Q: How does a nanobody hold a largely helical surface where glutamates, which are costly to pull out of water, lie right beside greasy leucines? That is the problem at this site on acylphosphatase from Colwellia psychrerythraea.

The target: MNVSYIAHISGRVQGVYFRASSQQQAIEYSLSGYARNLADGDVEVLLCGDEENIEKMLLWLAHGPEQAKVTEIQHEKVPWQEHHFFSIG

The starting nanobody: DVQLVESGGGLVQPGGSLRLSCAASGRTVGLYALGWFRQAPGKEREFIGAIRPLSGRTYYAVSEKGRFTISRDNSKNTLYLQMNSLRPEDTAVYYCAALDPAPIRSAPGKNNYWGQGTLVTVSS

Computed backbone of the complex, before any changes:
């Protein structure tokens, strides 16, 4: 079943390849959406696709790439949003 | 860190019912599938079933047909195992587990967390 979740990731998550690593992982899990840096230093990630693949992606985001230090992750189901790719923005 | 604490075990007569609880806590616990295993004396640890973190879909080992029900209360981060029509062969230590929702790997414990277990004894 196709759904959308938005995740808000806090910690040392900008300037550590977080968005690029998220894109690579999202492609592996067949998810679309986006990852973008926020002005407060956090990263926002939209995940669109199969809900059980979003489960896998959210746990990956809670740890991030090796250089990141994730201290908090919040997520929320949102209305379905059609995306054809996973973009970095 | 994920921490899991089971409770509700005890002595019960054959044919009886028992509900086990697992209090789950930790920064990322809501991202794991939560499940139950058991280990009878002299036997390998046996999967009973689990519930997925977002979809809420439950899945059970083929052998656990109809007597056991897994549920959870998201507001309390508490997992339950309802056991009905208990038999002496259900005697075991029951473990709560937090499982990586990706396909289960044979490597023990690297992405999974375990409780200490609660003993269930089914006997007259």
């Amino acid at each position: 079943m196709n759904v959308s979740y938005i995740a808000h990731i806090s910690g040392r998550v900008q300037g550590v390849y977080f968005r690029a690593s998220s894109q690579q992982q999202a492609i592996e899990y067949s998810l679309s959406g986006y990852a973008r840096n926020l002005a407060d230093g956090d990263v926002e990630v939209l995940l669109c696709g199969d809900e059980e693949n979003i489960e896998k992606m959210l746990l990956w985001l809670a740890h991030g790439p090796e250089q990141a230090k994730v201290t908090e992750i919040q997520h929320e189901k949102v209305p379905w949003q059609e995306h054809h790719f996973f973009s970095i923005g | 860190d994920v921490q899991l604490v089971e409770s509700g075990g005890g002595l019960v007569q054959p044919g009886g019912s028992l509900r086990l609880s697992c209090a789950a806590s930790g920064r990322t616990v809501g991202l794991y599938a939560l499940g139950w295993f058991r280990q009878a004396p002299g036997k390998e640890r046996e999967f009973i079933g689990a519930i997925r973190p977002l979809s809420g879909r439950t899945y059970y080992a083929v052998s656990e047909k109809g007597r056991f029900t897994i549920s959870r209360d998201n507001s309390k981060n508490t997992l339950y195992l309802q056991m009905n029509s208990l038999r002496p062969e259900d005697t075991a230590v029951y473990y709560c587990a937090a499982l990586d929702p990706a396909p289960i790997r044979s490597a023990p414990g690297k992405n999974n967390y375990w409780g200490q277990g609660t003993l269930v004894t089914v006997s007259s």

A: Every structure and binding effect discussed here is computed rather than measured. Numbering runs sequentially along each chain, not by an antibody scheme. At the start, the binder's CDR2 loop faces target E51, E52 and E55. Binder L31 in CDR1 rests against target L58, L59 and I73, while CDR3 meets target E55, K56 and L59. Each candidate is built on and compared with the baseline, the best design so far.

Q: Does P108S strengthen the binder's predicted hold on the target?

A: No, predicted binding stays roughly where it was. Neither proline nor serine at this CDR3 position keeps contact with the target. Binder S55 loses a hydrogen bond to target E55 at no evident cost, and the baseline stays.

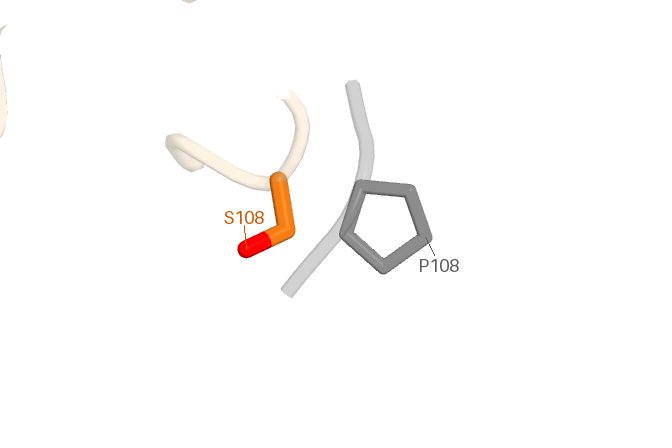
P108S, with the old side chain gray and the new one orange; target residues, blue in close-ups, are too distant to appear here. Each close-up shows one of several predicted models, with close polar atoms joined by dashes; the discussion ignores those that don't recur across predictions.

Q: Does L54I cost us anything in predicted binding?

A: Yes, some predicted binding is lost. In CDR2, isoleucine keeps leucine's contacts with target Y5, E51 and E55 and adds L58, but binder S55 loses its hydrogen bond to target E52. Branching close to the backbone may unsettle that neighbour.

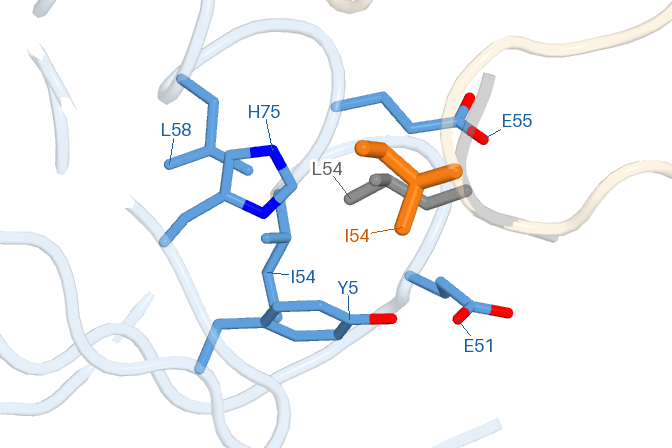
L54I among target Y5, E51, E55 and L58.

Q: Does A102R push the modelled affinity up or down?

A: Neither direction, the prediction suggests. This CDR3 alanine touches target K56, and arginine reaches L59 and W60 too. Binder L54 also gains contact with target I54 and L58, but binder S55 loses its hydrogen bonds to target E52 and E55. The gains and losses may cancel, and alanine stays.

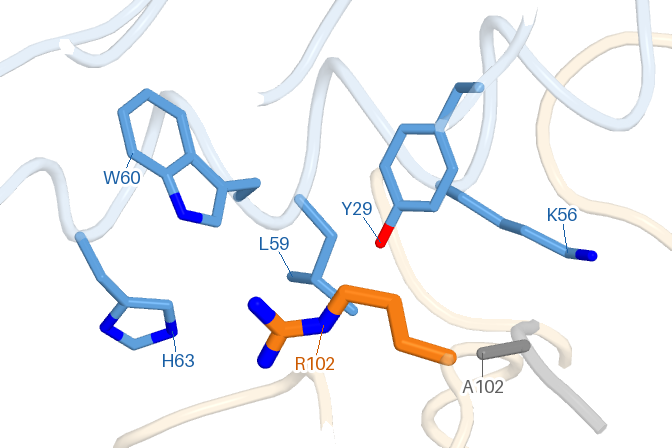
A102R with target K56, L59 and W60.

Q: Evaluate the effect of S55T on affinity.

A: No discernible effect is predicted. Threonine keeps a hydroxyl at this CDR2 position and still hydrogen-bonds to target E55, though it trades serine's contacts with target E52 for one with E51. A small hydroxyl side chain seems to suit these carboxylates. The baseline keeps serine.

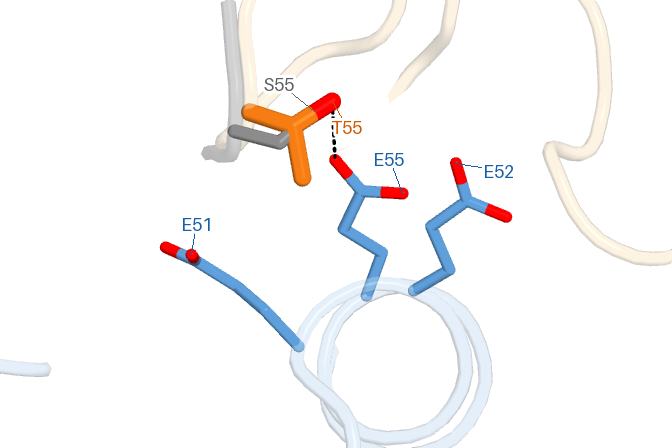
S55T beside target E51, E52 and E55.

Q: Weaker or stronger: the candidate with L31R+S55E?

A: Far weaker in the prediction, with no reliable placement on the target. Arginine puts a charge where binder L31 meets nonpolar target L58, L59 and I73. Glutamate puts an acid where binder S55 bonds to target E52 and E55. Either could hurt, and this candidate cannot separate them.

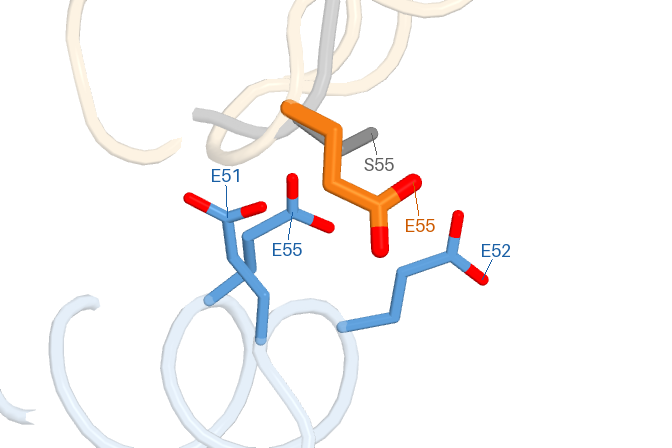
S55E, laid onto the baseline's pose, near target E51, E52 and E55.

Q: Does S55D on its own make this a weaker binder?

A: Yes, a much weaker one is predicted, and its position on the target becomes uncertain. Serine can donate a hydrogen bond to target E52 or E55. Charged aspartate cannot, and probably repels both.

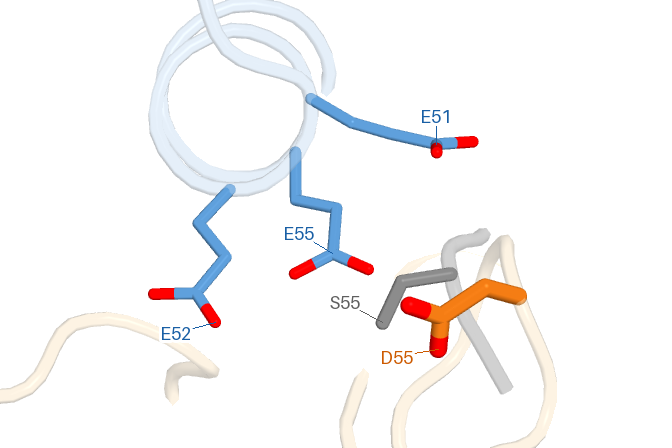
S55D with target E51, E52 and E55.

Q: Does S55I strengthen the modelled hold?

A: No, modelled binding gets weaker. Isoleucine lies against target E51, E52 and E55 and keeps the backbone hydrogen bond to E55, but the hydroxyl's bonds are gone, and binder L54 loses touch with target E51. Covering carboxylates without offering them a polar partner is a likely cost.

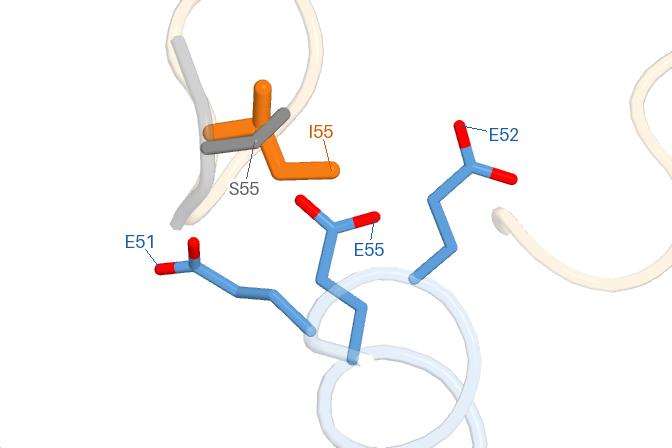
S55I next to target E51, E52 and E55.

Q: Does L54H cost us anything?

A: Yes, a great deal of predicted binding, and no dependable complex emerges. Binder L54 sits against target Y5, E51 and E55. A flat, more polar histidine probably fits that space poorly, though there are no trustworthy new contacts to confirm it.

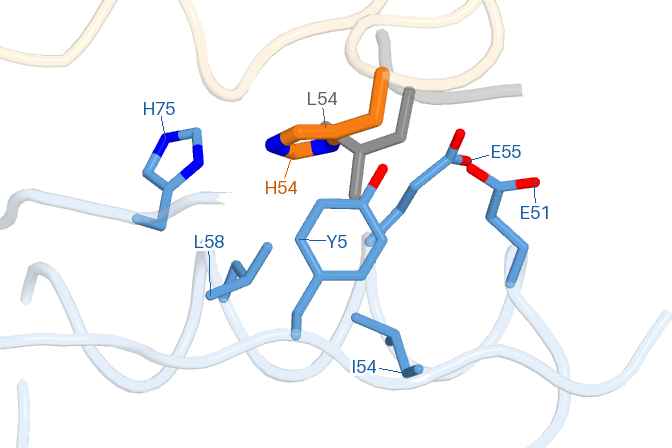
L54H among target Y5, E51, E55 and L58.

Q: In your view, does S55Y move affinity up or down?

A: Sharply down, as computed, with no settled binding arrangement. Tyrosine has a hydroxyl, but at the far end of a large ring, so it probably cannot stand in for serine against target E52 and E55.

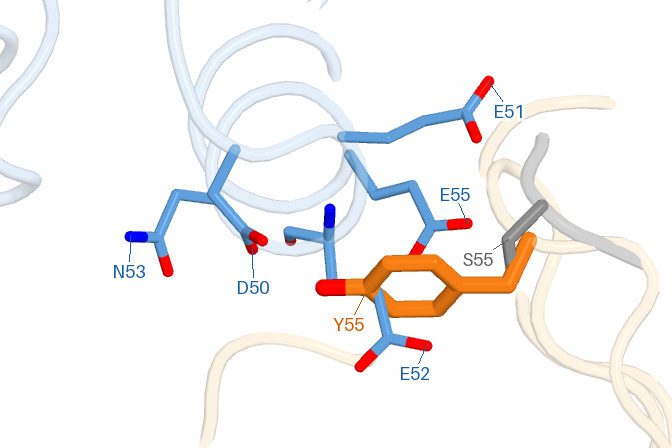
S55Y, laid onto the baseline's pose, with target D50, E51, E52, N53 and E55.

Q: Evaluate what S55G does to affinity.

A: Predicted affinity decreases greatly, and the binder cannot be placed with confidence. Bulk cannot be the trouble here. Glycine removes the hydroxyl that meets target E52 and E55, and may also make CDR2 too flexible.

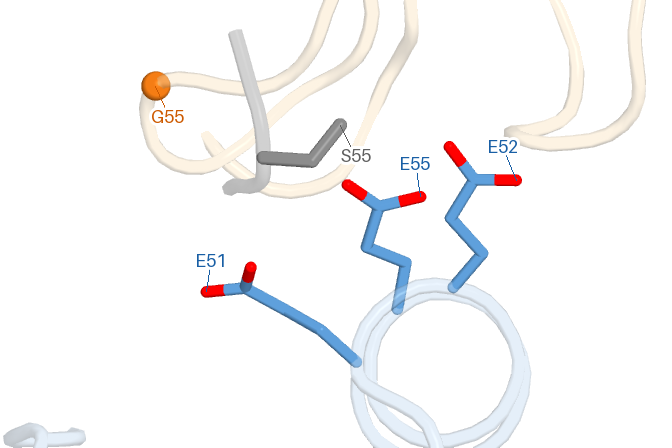
S55G, laid onto the baseline's pose, beside target E51, E52 and E55.

Q: Weaker or stronger: the binder with S55F?

A: Much weaker, by prediction, again without a reliable complex. Phenylalanine offers target E52 and E55 a bulky nonpolar ring in place of a hydrogen-bond donor, which plausibly crowds them while leaving them unsatisfied. The starting design is still the baseline.

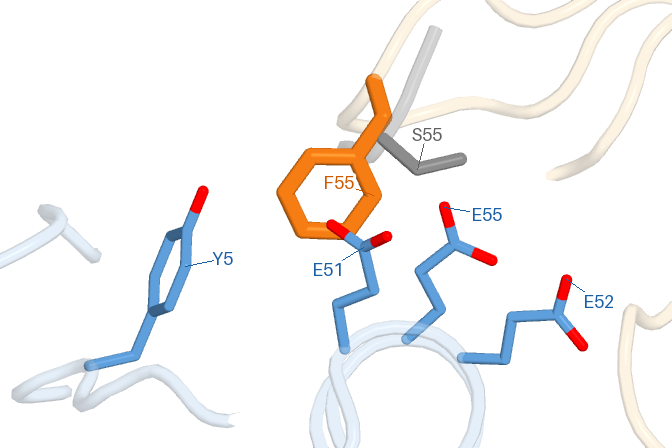
S55F near target Y5, E51, E52 and E55.

Q: Can you tell me if T28G+P103L makes this a weaker binder?

A: Not weaker; it is predicted to be stronger, in fact, and becomes the baseline. Binder T28 in CDR1 only grazes target A62, as binder P103 in CDR3 does target K56, and neither replacement makes a lasting contact. The contacts therefore don't explain the gain. Both edits could give their loops more freedom, but neither can be credited alone.

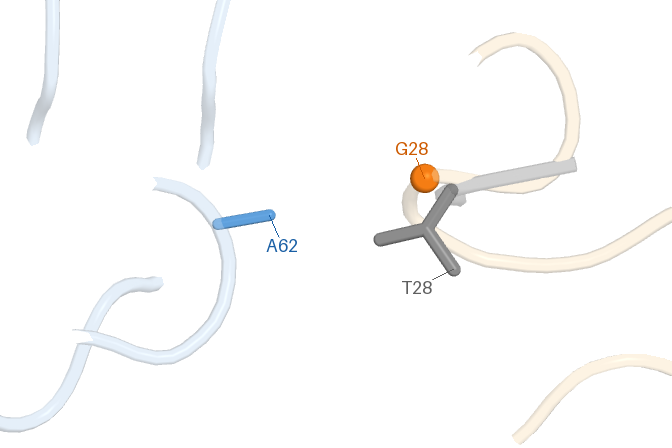
T28G with target A62.

Q: Does adding I104P strengthen how the binder holds on?

A: Yes, it strengthens predicted binding and is carried forward. Neither residue at this CDR3 position steadily touches the target, but binder R27, over in CDR1, gains a hydrogen bond to the backbone of target T71. Proline restricts the backbone, so it may help indirectly through loop shape.

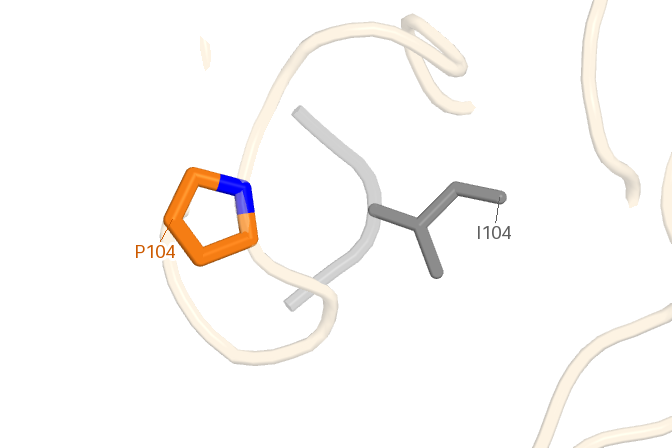
I104P, with the old binder laid onto the new pose and no target residue near enough to draw.

Q: On this baseline, does L54I cost us anything?

A: Yes, predicted binding drops here too. Isoleucine keeps the contacts with target Y5, E51 and E55, but binder S55 no longer nestles against target E52. On both baselines the edit disturbs that neighbouring pair, which suggests that leucine's shape matters as well as its greasiness.

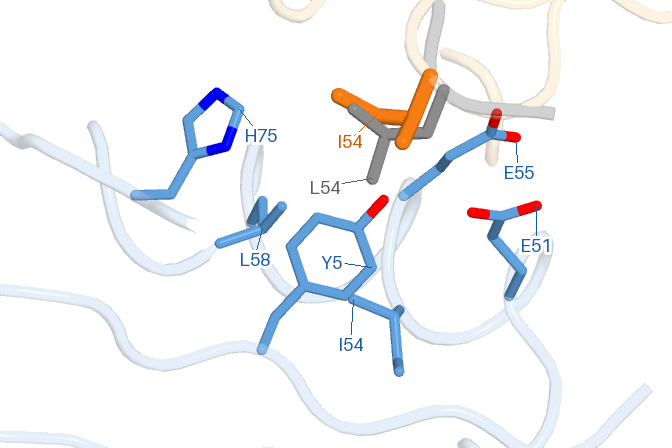
L54I beside target Y5, E51, E55 and L58.

Q: Which way does D100V push affinity, up or down?

A: Far down, in the prediction. Binder D100 in CDR3 leans on target L59, while valine, although nonpolar, makes no stable contact, and the binder shifts. Binder R27 moves its hydrogen bond from the backbone of target T71 to that of V70, binder P101 picks up target K56, and binder S55 lets go of target E52. Aspartate may be supporting the loop shape that seats the binder.

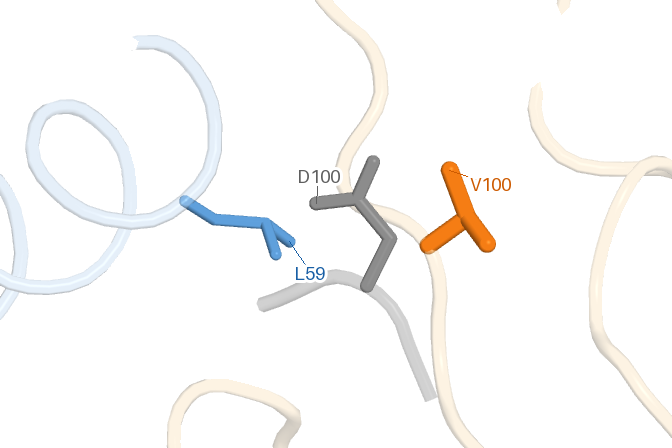
D100V with target L59.

Q: Evaluate the effect of R52N.

A: Computed affinity decreases steeply, and no convincing bound position remains. Binder R52 in CDR2 lies along target E52 and E55 and forms salt bridges with both. Asparagine is shorter and neutral, so it presumably lacks both the reach and the charge. Arginine stays.

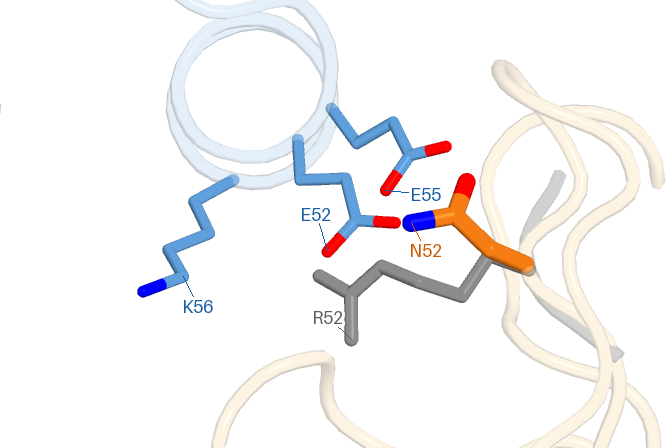
R52N, laid onto the baseline's pose, near target E52, E55 and K56.

Q: Weaker or stronger: the current baseline with P108S?

A: Stronger, as predicted, and the edit is kept. The position still has no steady contact with the target, but binder P101 now meets target K56 and binder N111 meets target H63, while binder S55 again gives up a hydrogen bond to target E55. The same edit is neutral on the starting design, so its benefit seems to depend on the edits kept since, perhaps through the shape of CDR3.

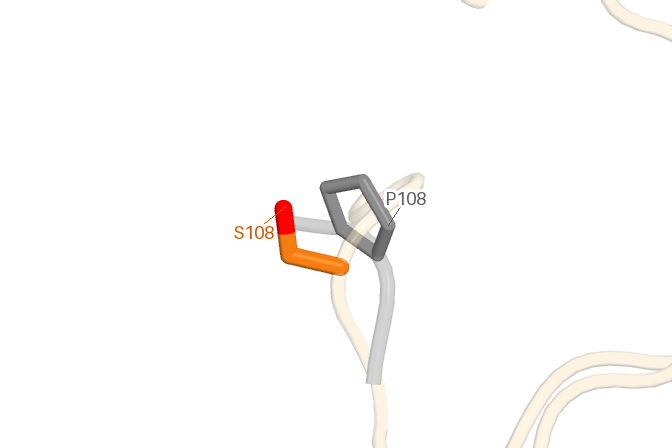
P108S, with no target residue close enough to draw.

Q: Which design comes out best overall?

A: The one with T28G+P103L+I104P+P108S. It is predicted to bind far better than the start, with a confidently modelled interface.

Its sequence: DVQLVESGGGLVQPGGSLRLSCAASGRGVGLYALGWFRQAPGKEREFIGAIRPLSGRTYYAVSEKGRFTISRDNSKNTLYLQMNSLRPEDTAVYYCAALDPALPRSASGKNNYWGQGTLVTVSS

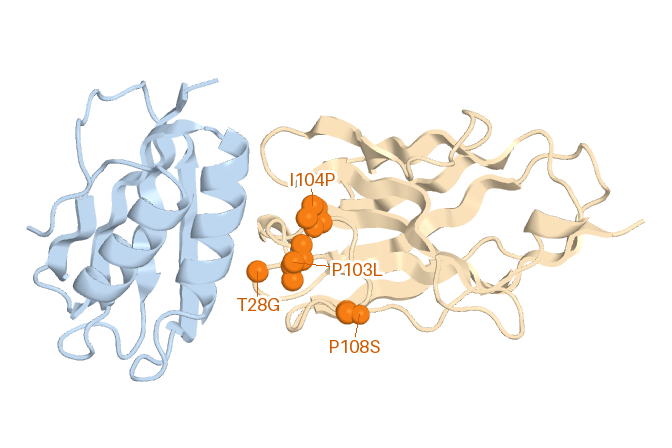
The whole final complex, with the target pale blue, the binder pale orange and the side chains that differ from the start as orange spheres.

Q: So what does this target want from a binder?

A: The predictions favor positive charge and small hydrogen-bond donors against target E52 and E55. That means arginine at binder position 52 and serine or threonine at 55, where acidic, bulky or nonpolar side chains and glycine all fare worse. Binder R57 adds a salt bridge to target E52, though no candidate tests it. Beside target Y5, binder position 54 does better with leucine than with isoleucine or histidine.

Around target L59, the favored design keeps binder L31, Y32, D100 and P101. Of those, only D100 is edited alone, and valine is the thing to avoid there. Extra contacts, as with A102R, need not improve predicted binding. The predictions favor preserving this central chemistry and varying the CDR1 and CDR3 positions that scarcely touch the target, where an edit's value can depend on the rest of the design.